# Mutations in an antibody Fv designed against Lupus La protein

Target, Lupus La protein (La): MRGSHHHHHHGSLEEKIGCLLKFSGDLDDQTCREDLHILFSNHGEIKWIDFVRGAKEGIILFKEKAKEALGKAKDANNGNLQLRNKEVTWEVLEGEVEKEALKKIIEDQQESLNKWKSKGR

Starting Fv, with VH and VL each numbered sequentially: VH: EVQLVESGGGLVQPGGSLRLSCAASGFTVSDYWMHWVRQAPGKGLEWVGWIDIEEFDKDYADSVKGRFTISADTSKNTAYLQMNSLRAEDTAVYYCARGDYVFDYWGQGTLVTVSS VL: DIQMTQSPSSLSASVGDRVTITCRASQDVYKLLAWYQQKPGKAPKLLIYSASSLESGVPSRFSGSGSGTDFTLTISSLQPEDFATYYCQQHFLFSWTFGQGTKVEIK

Backbone model:
């Protein structure tokens, strides 16, 4: 049986399908990853946030389905989910856009490690 | 020279609390992710959690989530592991380790024993 | 989540032997895998990162190979200081899981 090995990419990506939430806007320059942890507290468990201070967009990787987390967070905030009182566009990533974003995260893990090891200390 | 020194281990009763320290030297603790890894006596390694001090991010293994908290004090170049609601299965040597994805430097470990 | 299974759990070998340890992931972890050596009473030491890249200061008799789900650590000619327990560790998508370890003992 060609089980896990022939399905390795497909299986891993399928388990993460629906777990990426993109956010964007004219974000406050002080916005940080902690703001997102606070915002989604009790609404969904975050595994990783691809965002740095000063950026105007980022991606959240949830442990479970991002749609459920976003829905709960919006319900707790009267349908308008903001970061530091700024309007935010929220997009649950799907299909090919989602797959490419996951591949980018994996590639960044590999490149970041290689870069870190090549710098000396 | 890079060095990590854990401290604060000891004997504690179930339900108790303990705070471990990881004092770093030879590098700035906020420049790297810091991890905690534990090893029960005679057993293998188990990842506990990590912190990115610079970006205010952290996560924990399911087995300790809600009970353990990782923090840091950059002025002391030290990371901490606050352990609450301790259970017998938390008995282990606790290591702190440096590295974003792989752990190139480890402390010597500090033993935590949770026993009645 | 991602389980890492090492084989064998232990082995006995003589100085000069070629030793092969395998590690199998329960899902594709790409090349996001490391190998560590641990001697009794000591912290683990990083040997291999990114599946096959040798950490600085590690003897060239150590090598790693594989990608996806199947990985191998090889010691081409076992030395007295190589008797230890070896662990693999994956770090796919911000999850860190160790294998259960392989103890290499003197025959």
């Amino acid at each position: 049986m060609r089980g896990s090995h022939h399905h390795h990419h497909h299986g891993s990506l399928e388990e993460k399908i629906g777990c990426l939430l993109k956010f964007s806007g004219d974000l406050d320059d002080q916005t940080c990853r902690e703001d997102l942890h606070i915002l989604f507290s009790n609404h969904g468990e975050i595994k990783w946030i691809d965002f740095v201070r000063g950026a105007k967009e980022g991606i959240i990787l949830f442990k479970e389905k991002a749609k459920e987390a976003l829905g709960k967070a919006k319900d707790a905030n009267n349908g308008n989910l903001q970061l530091r009182n700024k309007e935010v566009t929220w997009e649950v990533l799907e299909g090919e856009v989602e797959k490419e974003a996951l591949k980018k995260i994996i590639e960044d893990q590999q490149e970041s490690l290689n870069k870190w090891k090549s710098k000396g200390r | 020279e890079v060095q990590l020194v854990e401290s604060g281990g000891g004997l504690v009763q179930p339900g108790g609390s303990l705070r471990l320290s990881c004092a770093a030297s030879g590098f700035t603790v906020s420049d790297y992710w810091m991890h905690w890894v534990r090893q029960a006596p005679g057993k293998g390694l188990e990842w506990v959690g990590w912190i990115d001090i610079e970006e205010f991010d952290k996560d924990y293994a399911d087995s300790v989530k809600g009970r353990f908290t990782i923090s840091a004090d950059t002025s002391k170049n030290t990371a901490y592991l606050q352990m609450n609601s301790l259970r017998a299965e938390d008995t282990a040597v606790y290591y702190c380790a440096r590295g974003d994805y792989v752990f190139d430097y480890w402390g010597q470990g500090t033993l935590v024993t949770v026993s009645s | 989540d991602i389980q890492m299974t090492q084989s064998p759990s232990s082995l006995s070998a003589s100085v000069g032997d070629r030793v092969t340890i395998t590690c199998r992931a329960s899902q594709d972890v790409y090349k996001l895998l490391a190998w560590y050596q641990q001697k009794p009473g000591k912290a683990p030491k990083l040997l291999i990162y990114s599946a096959s890249s040798l950490e600085s200061g590690v003897p060239s008799r150590f090598s790693g190979s594989g990608s996806g789900t199947d990985f191998t650590l090889t010691i081409s000619s076992l030395q007295p200081e190589d008797f230890a327990t070896y662990y693999c560790q994956q770090h796919f998508l911000f999850s860190w899981t160790f294998g259960q370890g392989t103890k290499v003992e003197i025959k």

All structures and outcomes here are computed, so every statement about affinity is a prediction and not a measurement.

1. The first step, VH F56->K / VH D100->N / VL F92->Y, leaves predicted affinity about level. In CDR-H2, VH K56 lies against La E34, where the phenylalanine met La C32 and R53. VH residue 100 only grazes La W116 in either form, and VL Y92 keeps La I106 but loses S12. The starting design remains the parent.

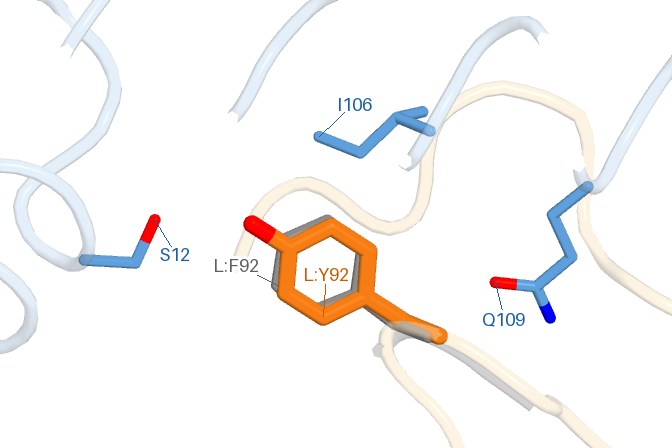
VL F92->Y near La S12, I106 and Q109, with the old side chain gray, the new one orange and target residues blue. Here and below, any dashes link polar atoms that lie close in one sampled model; some don't hold up in repeat predictions, and the text doesn't count them.

2. With VH E55->D / VH Y101->E / VL Y49->F, predicted affinity rises. In CDR-H3, VH E101 keeps the tyrosine's contact with La Q109 and adds a hydrogen bond, as a carboxylate can with a glutamine amide. VH D55 still rests against La R33, and framework VL F49 against La L113 and K117, while VH D59 loses its salt bridge to La K47. The new bond is a plausible cause, though no mutation is tested alone. All three pass into the new parent.

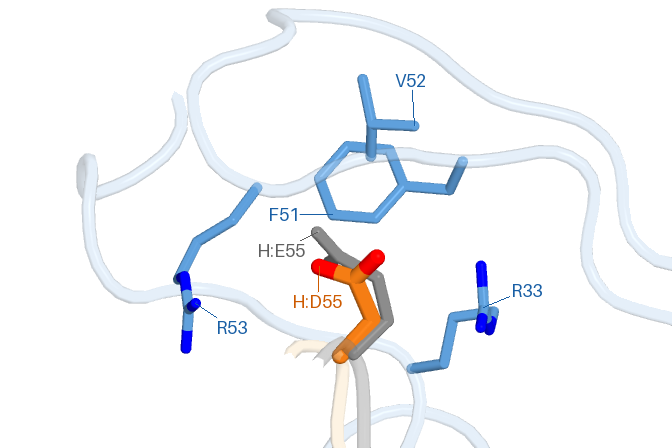
VH E55->D beside La R33, F51, V52 and R53.

3. VH F56->Y / VH G99->Y / VL Y30->P / VL F94->N comes out far behind in the prediction. The complex cannot be placed reliably, so only the parent's contacts are informative. There, VH F56 meets La C32 and E34, VL Y30 covers La I106, and VL F94 touches La W48 and Q109. Removing two aromatic rings while enlarging a glycine near La W116 could spoil the fit in several places.

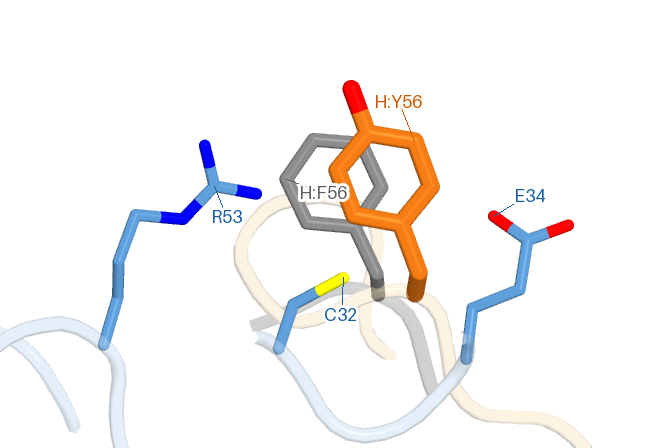
VH F56->Y, shown with La C32, E34 and R53.

4. Predicted affinity falls with VH D55->P / VH E101->K / VL D28->R / VL H91->Y. VH K101 gives up the hydrogen bond to La Q109 and bonds to La S112 and the D108 backbone instead. VH P55 stays by La R33, and both VL mutations keep their backbone hydrogen bonds, to La S12 and Q109 respectively. The pose shifts, however, separating VH W50 from La W48 and VH E54 from La R53. These CDR-H2 losses may outweigh the new bonds.

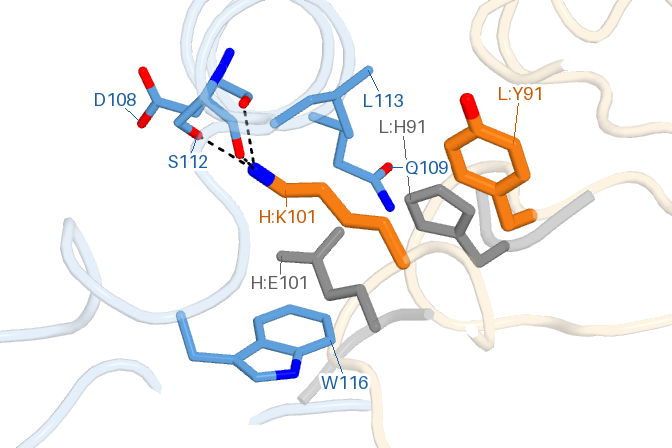
VH E101->K / VL H91->Y among La D108, Q109, S112, L113 and W116.

5. For VH F56->G / VL H91->Y / VL F92->Y / VL F94->S, predicted affinity falls sharply, and no dependable pose emerges. Glycine and serine remove the rings that lay against La C32 and W48, respectively. VL Y92 was part of the level result in step 1, so it seems a less likely cause. As in step 3, VH 56 and VL 94 change together, and their effects cannot be separated.

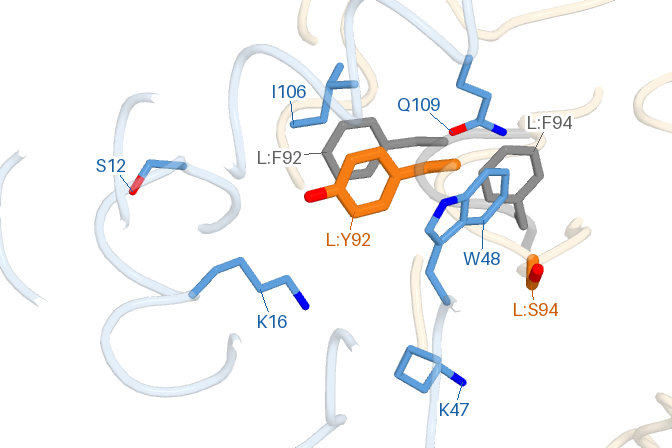
VL F92->Y / VL F94->S, with La S12, K16, K47, W48, I106 and Q109.

6. The combination VH D55->F / VH E101->S / VL S95->R trails the parent by a wide margin in the prediction. VH F55 still touches La R33, but neighboring VH D52 loses its salt bridge to that arginine. The short VH S101 scarcely reaches La Q109. VL R95 lies against La K47 and close to K63, where positive charges would be expected to repel.

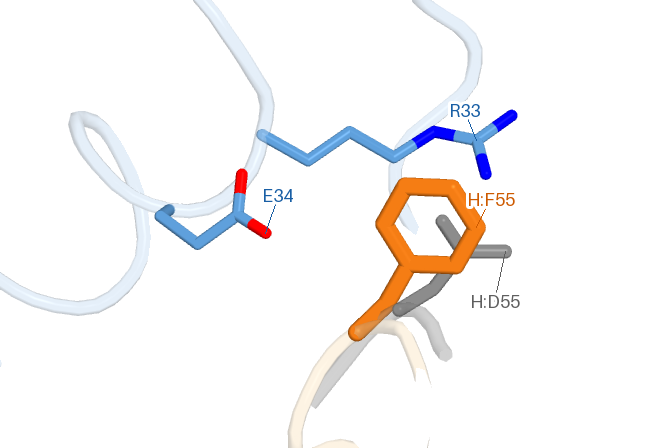
VH D55->F by La R33 and E34, with the old binder laid onto the new pose.

7. VH E54->N / VH F56->I / VH D104->S makes little difference to predicted affinity, and the parent stays. VH N54 keeps the backbone hydrogen bond with La R53, and VH I56 reproduces the contacts with La C32 and E34, including the bond between backbones. VH S104 trades contact with La W116 for a hydrogen bond to K117. With step 1, this suggests that VH 56 need not be aromatic.

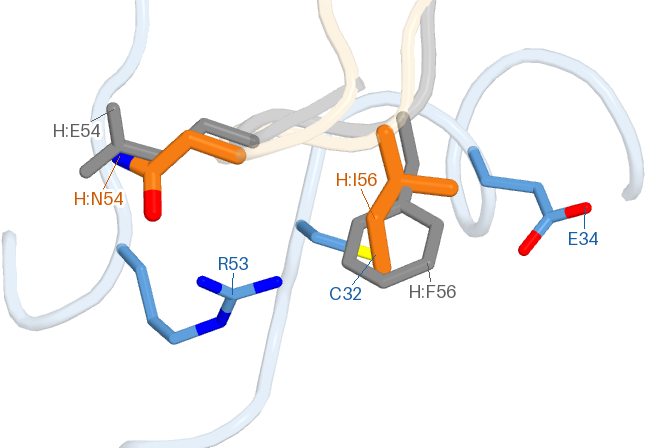
VH F56->I / VH E54->N next to La C32, E34 and R53.

8. VL S52->D / VL L93->I / VL F94->Y / VL S95->E comes out ahead in the prediction. In CDR-L3, VL E95 forms a salt bridge with La K47, which the serine only brushed. VL I93 exchanges La L61 and L102 for K47 and I105, while keeping K16 and the backbone bond to Q109. VL Y94 preserves the contacts with La W48 and Q109, and VL D52 makes no lasting contact. Charge pairing is an attractive explanation, consistent with the arginine of step 6, but it is not isolated. The new parent carries all four mutations.

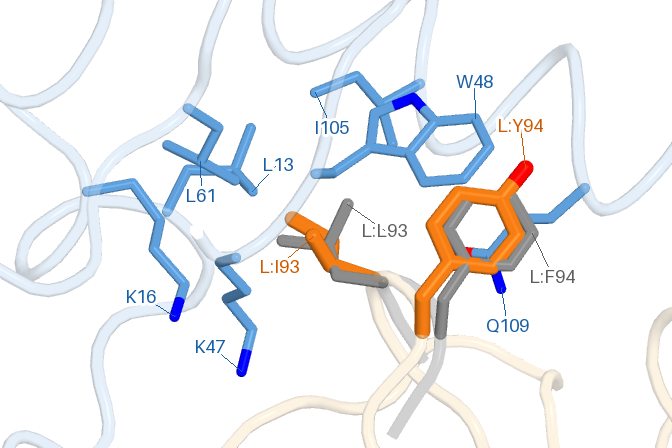
VL L93->I / VL F94->Y amid La L13, K16, K47, W48, L61, I105 and Q109.

9. A large fall in predicted affinity follows VH K58->R / VL Y30->K / VL S56->T / VL Y94->I. VH R58 gains a salt bridge to La E34, and VL T56 has no stable partner. VL K30 largely abandons La I106, VL I94 keeps La W48 but loses Q109, and VL I93 slips off La K16 and I105. The added ion pair apparently cannot offset the looser packing.

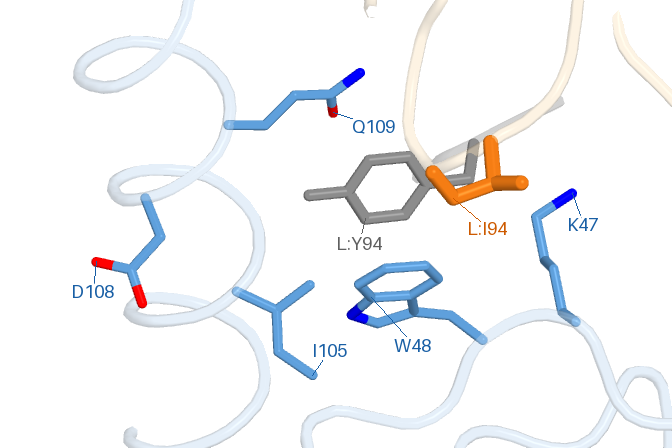
VL Y94->I, with La K47, W48, I105, D108 and Q109.

10. Restoring four starting residues, VH E101->Y / VL F49->Y / VL I93->L / VL Y94->F, puts the design far behind in the prediction. VH Y101 still touches La Q109, but loses the hydrogen bond and the contacts with S112 and L113. VL L93 moves from La K47 to L61, while VL F94 keeps the same partners. VL Y49, VL L46 and VH V102 all lack the parent's contact with La W116, which may contribute despite new salt bridges elsewhere.

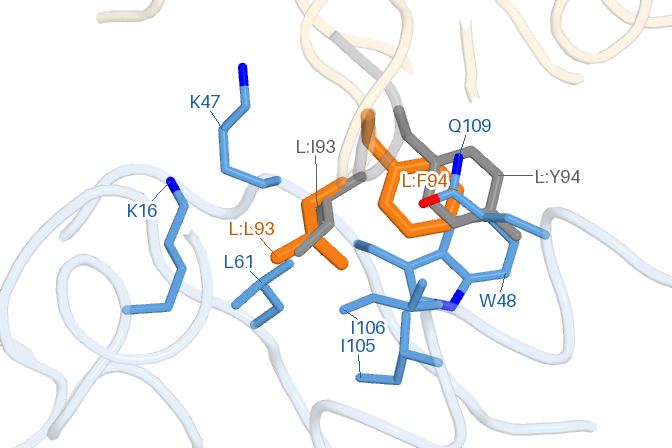
VL I93->L / VL Y94->F near La K16, K47, W48, L61, I105, I106 and Q109.

11. Under VH E54->R / VH D57->Q / VL D28->I / VL Y30->F, predicted affinity falls steeply. VH R54 loses touch with La R53. VH Q57 reaches La W48 and I49, but forfeits the salt bridge to R33 and the hydrogen bond to H37, and VH D52 also loses its bridge to R33. Both new VL residues touch La S12, and VL F30 keeps La I106. The likelier cause is the loss of acids facing a basic patch.

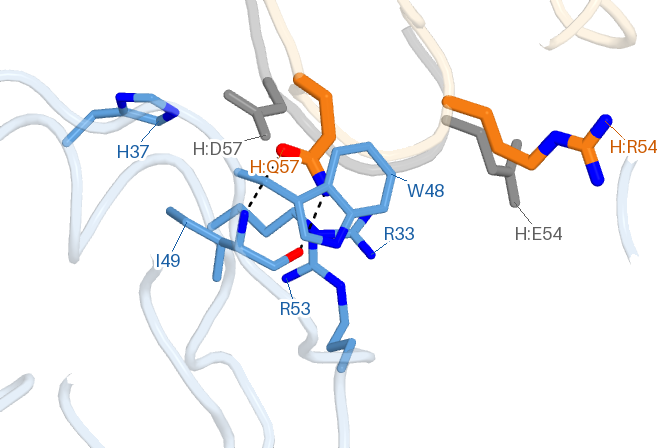
VH D57->Q / VH E54->R opposite La R33, H37, W48, I49 and R53.

12. The prediction places VH E101->Y / VL L32->F / VL F49->Y behind the parent. VL F32 extends from La Q109 to I106 and Q110. This time VH Y101 retains La Q109, S112 and L113, missing only the hydrogen bond. VL Y49 and VL L46 again lack contact with La W116. Broader packing in CDR-L1 does not seem to compensate.

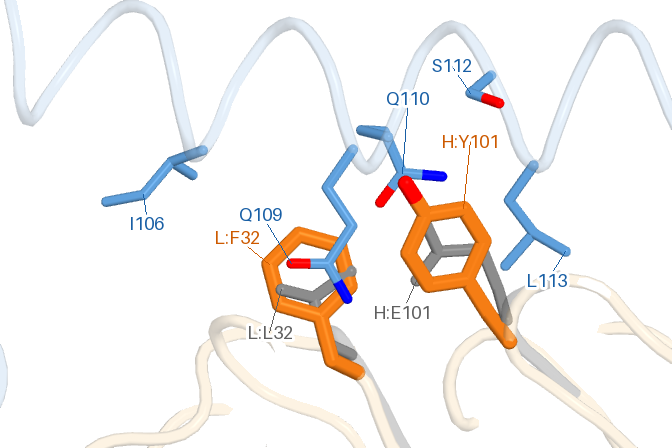
VH E101->Y / VL L32->F along La I106, Q109, Q110, S112 and L113.

13. With VH D52->E / VH D104->T / VL S50->N / VL Y94->K, predicted affinity falls. VH E52 keeps the salt bridge to La R33, VH T104 switches from La W116 to K117, and VL N50 gains a hydrogen bond to La N114. VL K94 stays on La W48 but loses Q109, and VH W33 leaves La W48. Since a similar switch at VH 104 came with little change in step 7, poorer packing around La W48 is the more plausible cause.

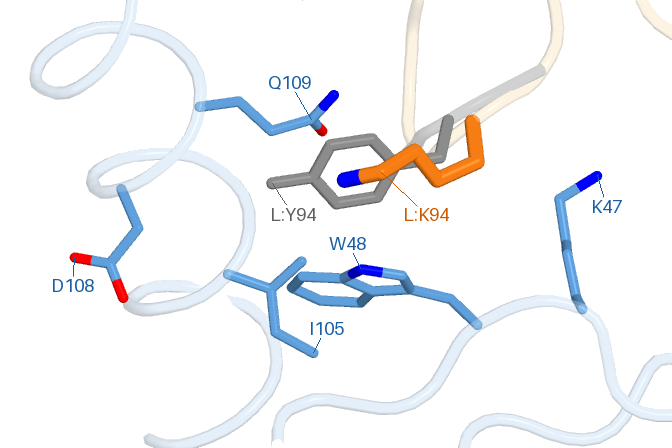
VL Y94->K beside La K47, W48, I105, D108 and Q109.

14. VH E54->G / VH E101->Y / VL F49->Y / VL Y94->F comes out behind in the prediction. VH G54 loses the backbone bond with La R53, and VL F94 keeps La W48 while trading Q109 for I105 and a backbone bond with K47. As in steps 10 and 12, VH Y101 makes no hydrogen bond to La Q109, and VL Y49 and L46 miss La W116. The recurrence points to VH 101 or VL 49, but the two always change together in these steps.

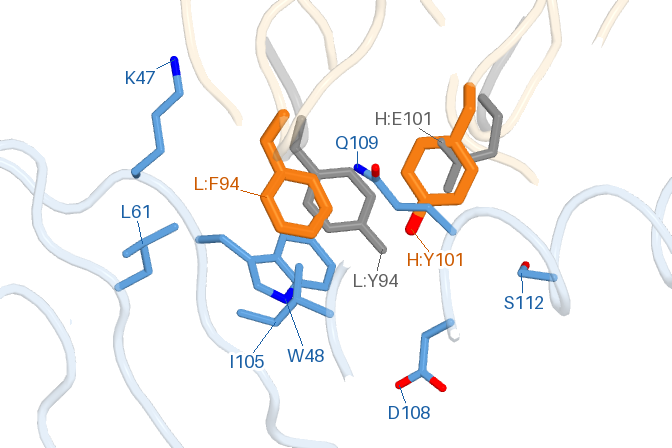
VL Y94->F / VH E101->Y, with La K47, W48, L61, I105, D108, Q109 and S112.

The best design is that of step 8, carrying VH E55->D / VH Y101->E / VL Y49->F / VL S52->D / VL L93->I / VL F94->Y / VL S95->E. It comes out far ahead of the start in the prediction, with moderate confidence in the modelled interface.

Final Fv: VH: EVQLVESGGGLVQPGGSLRLSCAASGFTVSDYWMHWVRQAPGKGLEWVGWIDIEDFDKDYADSVKGRFTISADTSKNTAYLQMNSLRAEDTAVYYCARGDEVFDYWGQGTLVTVSS VL: DIQMTQSPSSLSASVGDRVTITCRASQDVYKLLAWYQQKPGKAPKLLIFSADSLESGVPSRFSGSGSGTDFTLTISSLQPEDFATYYCQQHFIYEWTFGQGTKVEIK

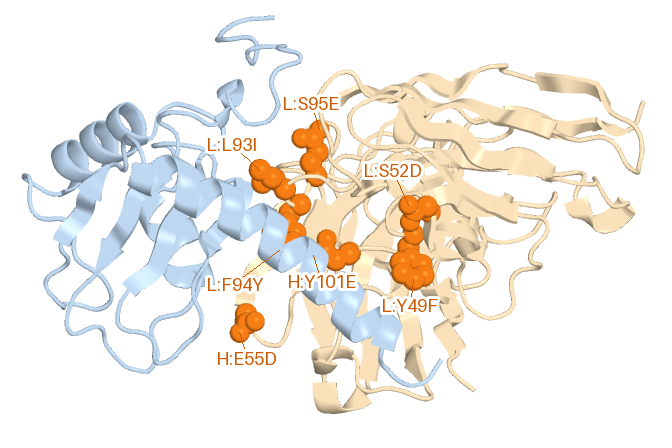
The whole final complex, with La pale blue, the Fv pale orange and side chains that differ from the start as orange spheres.

Against La, the predictions favor acids facing its basic residues: VH D52 and D57 at La R33, and VL E95 at La K47. They favor aromatic cover for La W48, from VH W33, VH W50 and VL Y94. Along the La helix from I105 to K117, they favor nonpolar contact from VL I93 at I105, VL Y30 and F92 at I106, and VH V102 and VL F49 at W116. La Q109 is best served by hydrogen bonds, from glutamate at VH 101 and backbone contacts at VL 91 and 93.

VH 56 appears to accept isoleucine or lysine, and VH 104 serine. The predictions disfavor designs that strip acid from around La R33, put positive charge beside La K47, remove the ring at VL 30 or 94, or revert VH 101 and VL 49 to tyrosine. Because mutations always came in groups, each of these preferences remains an inference.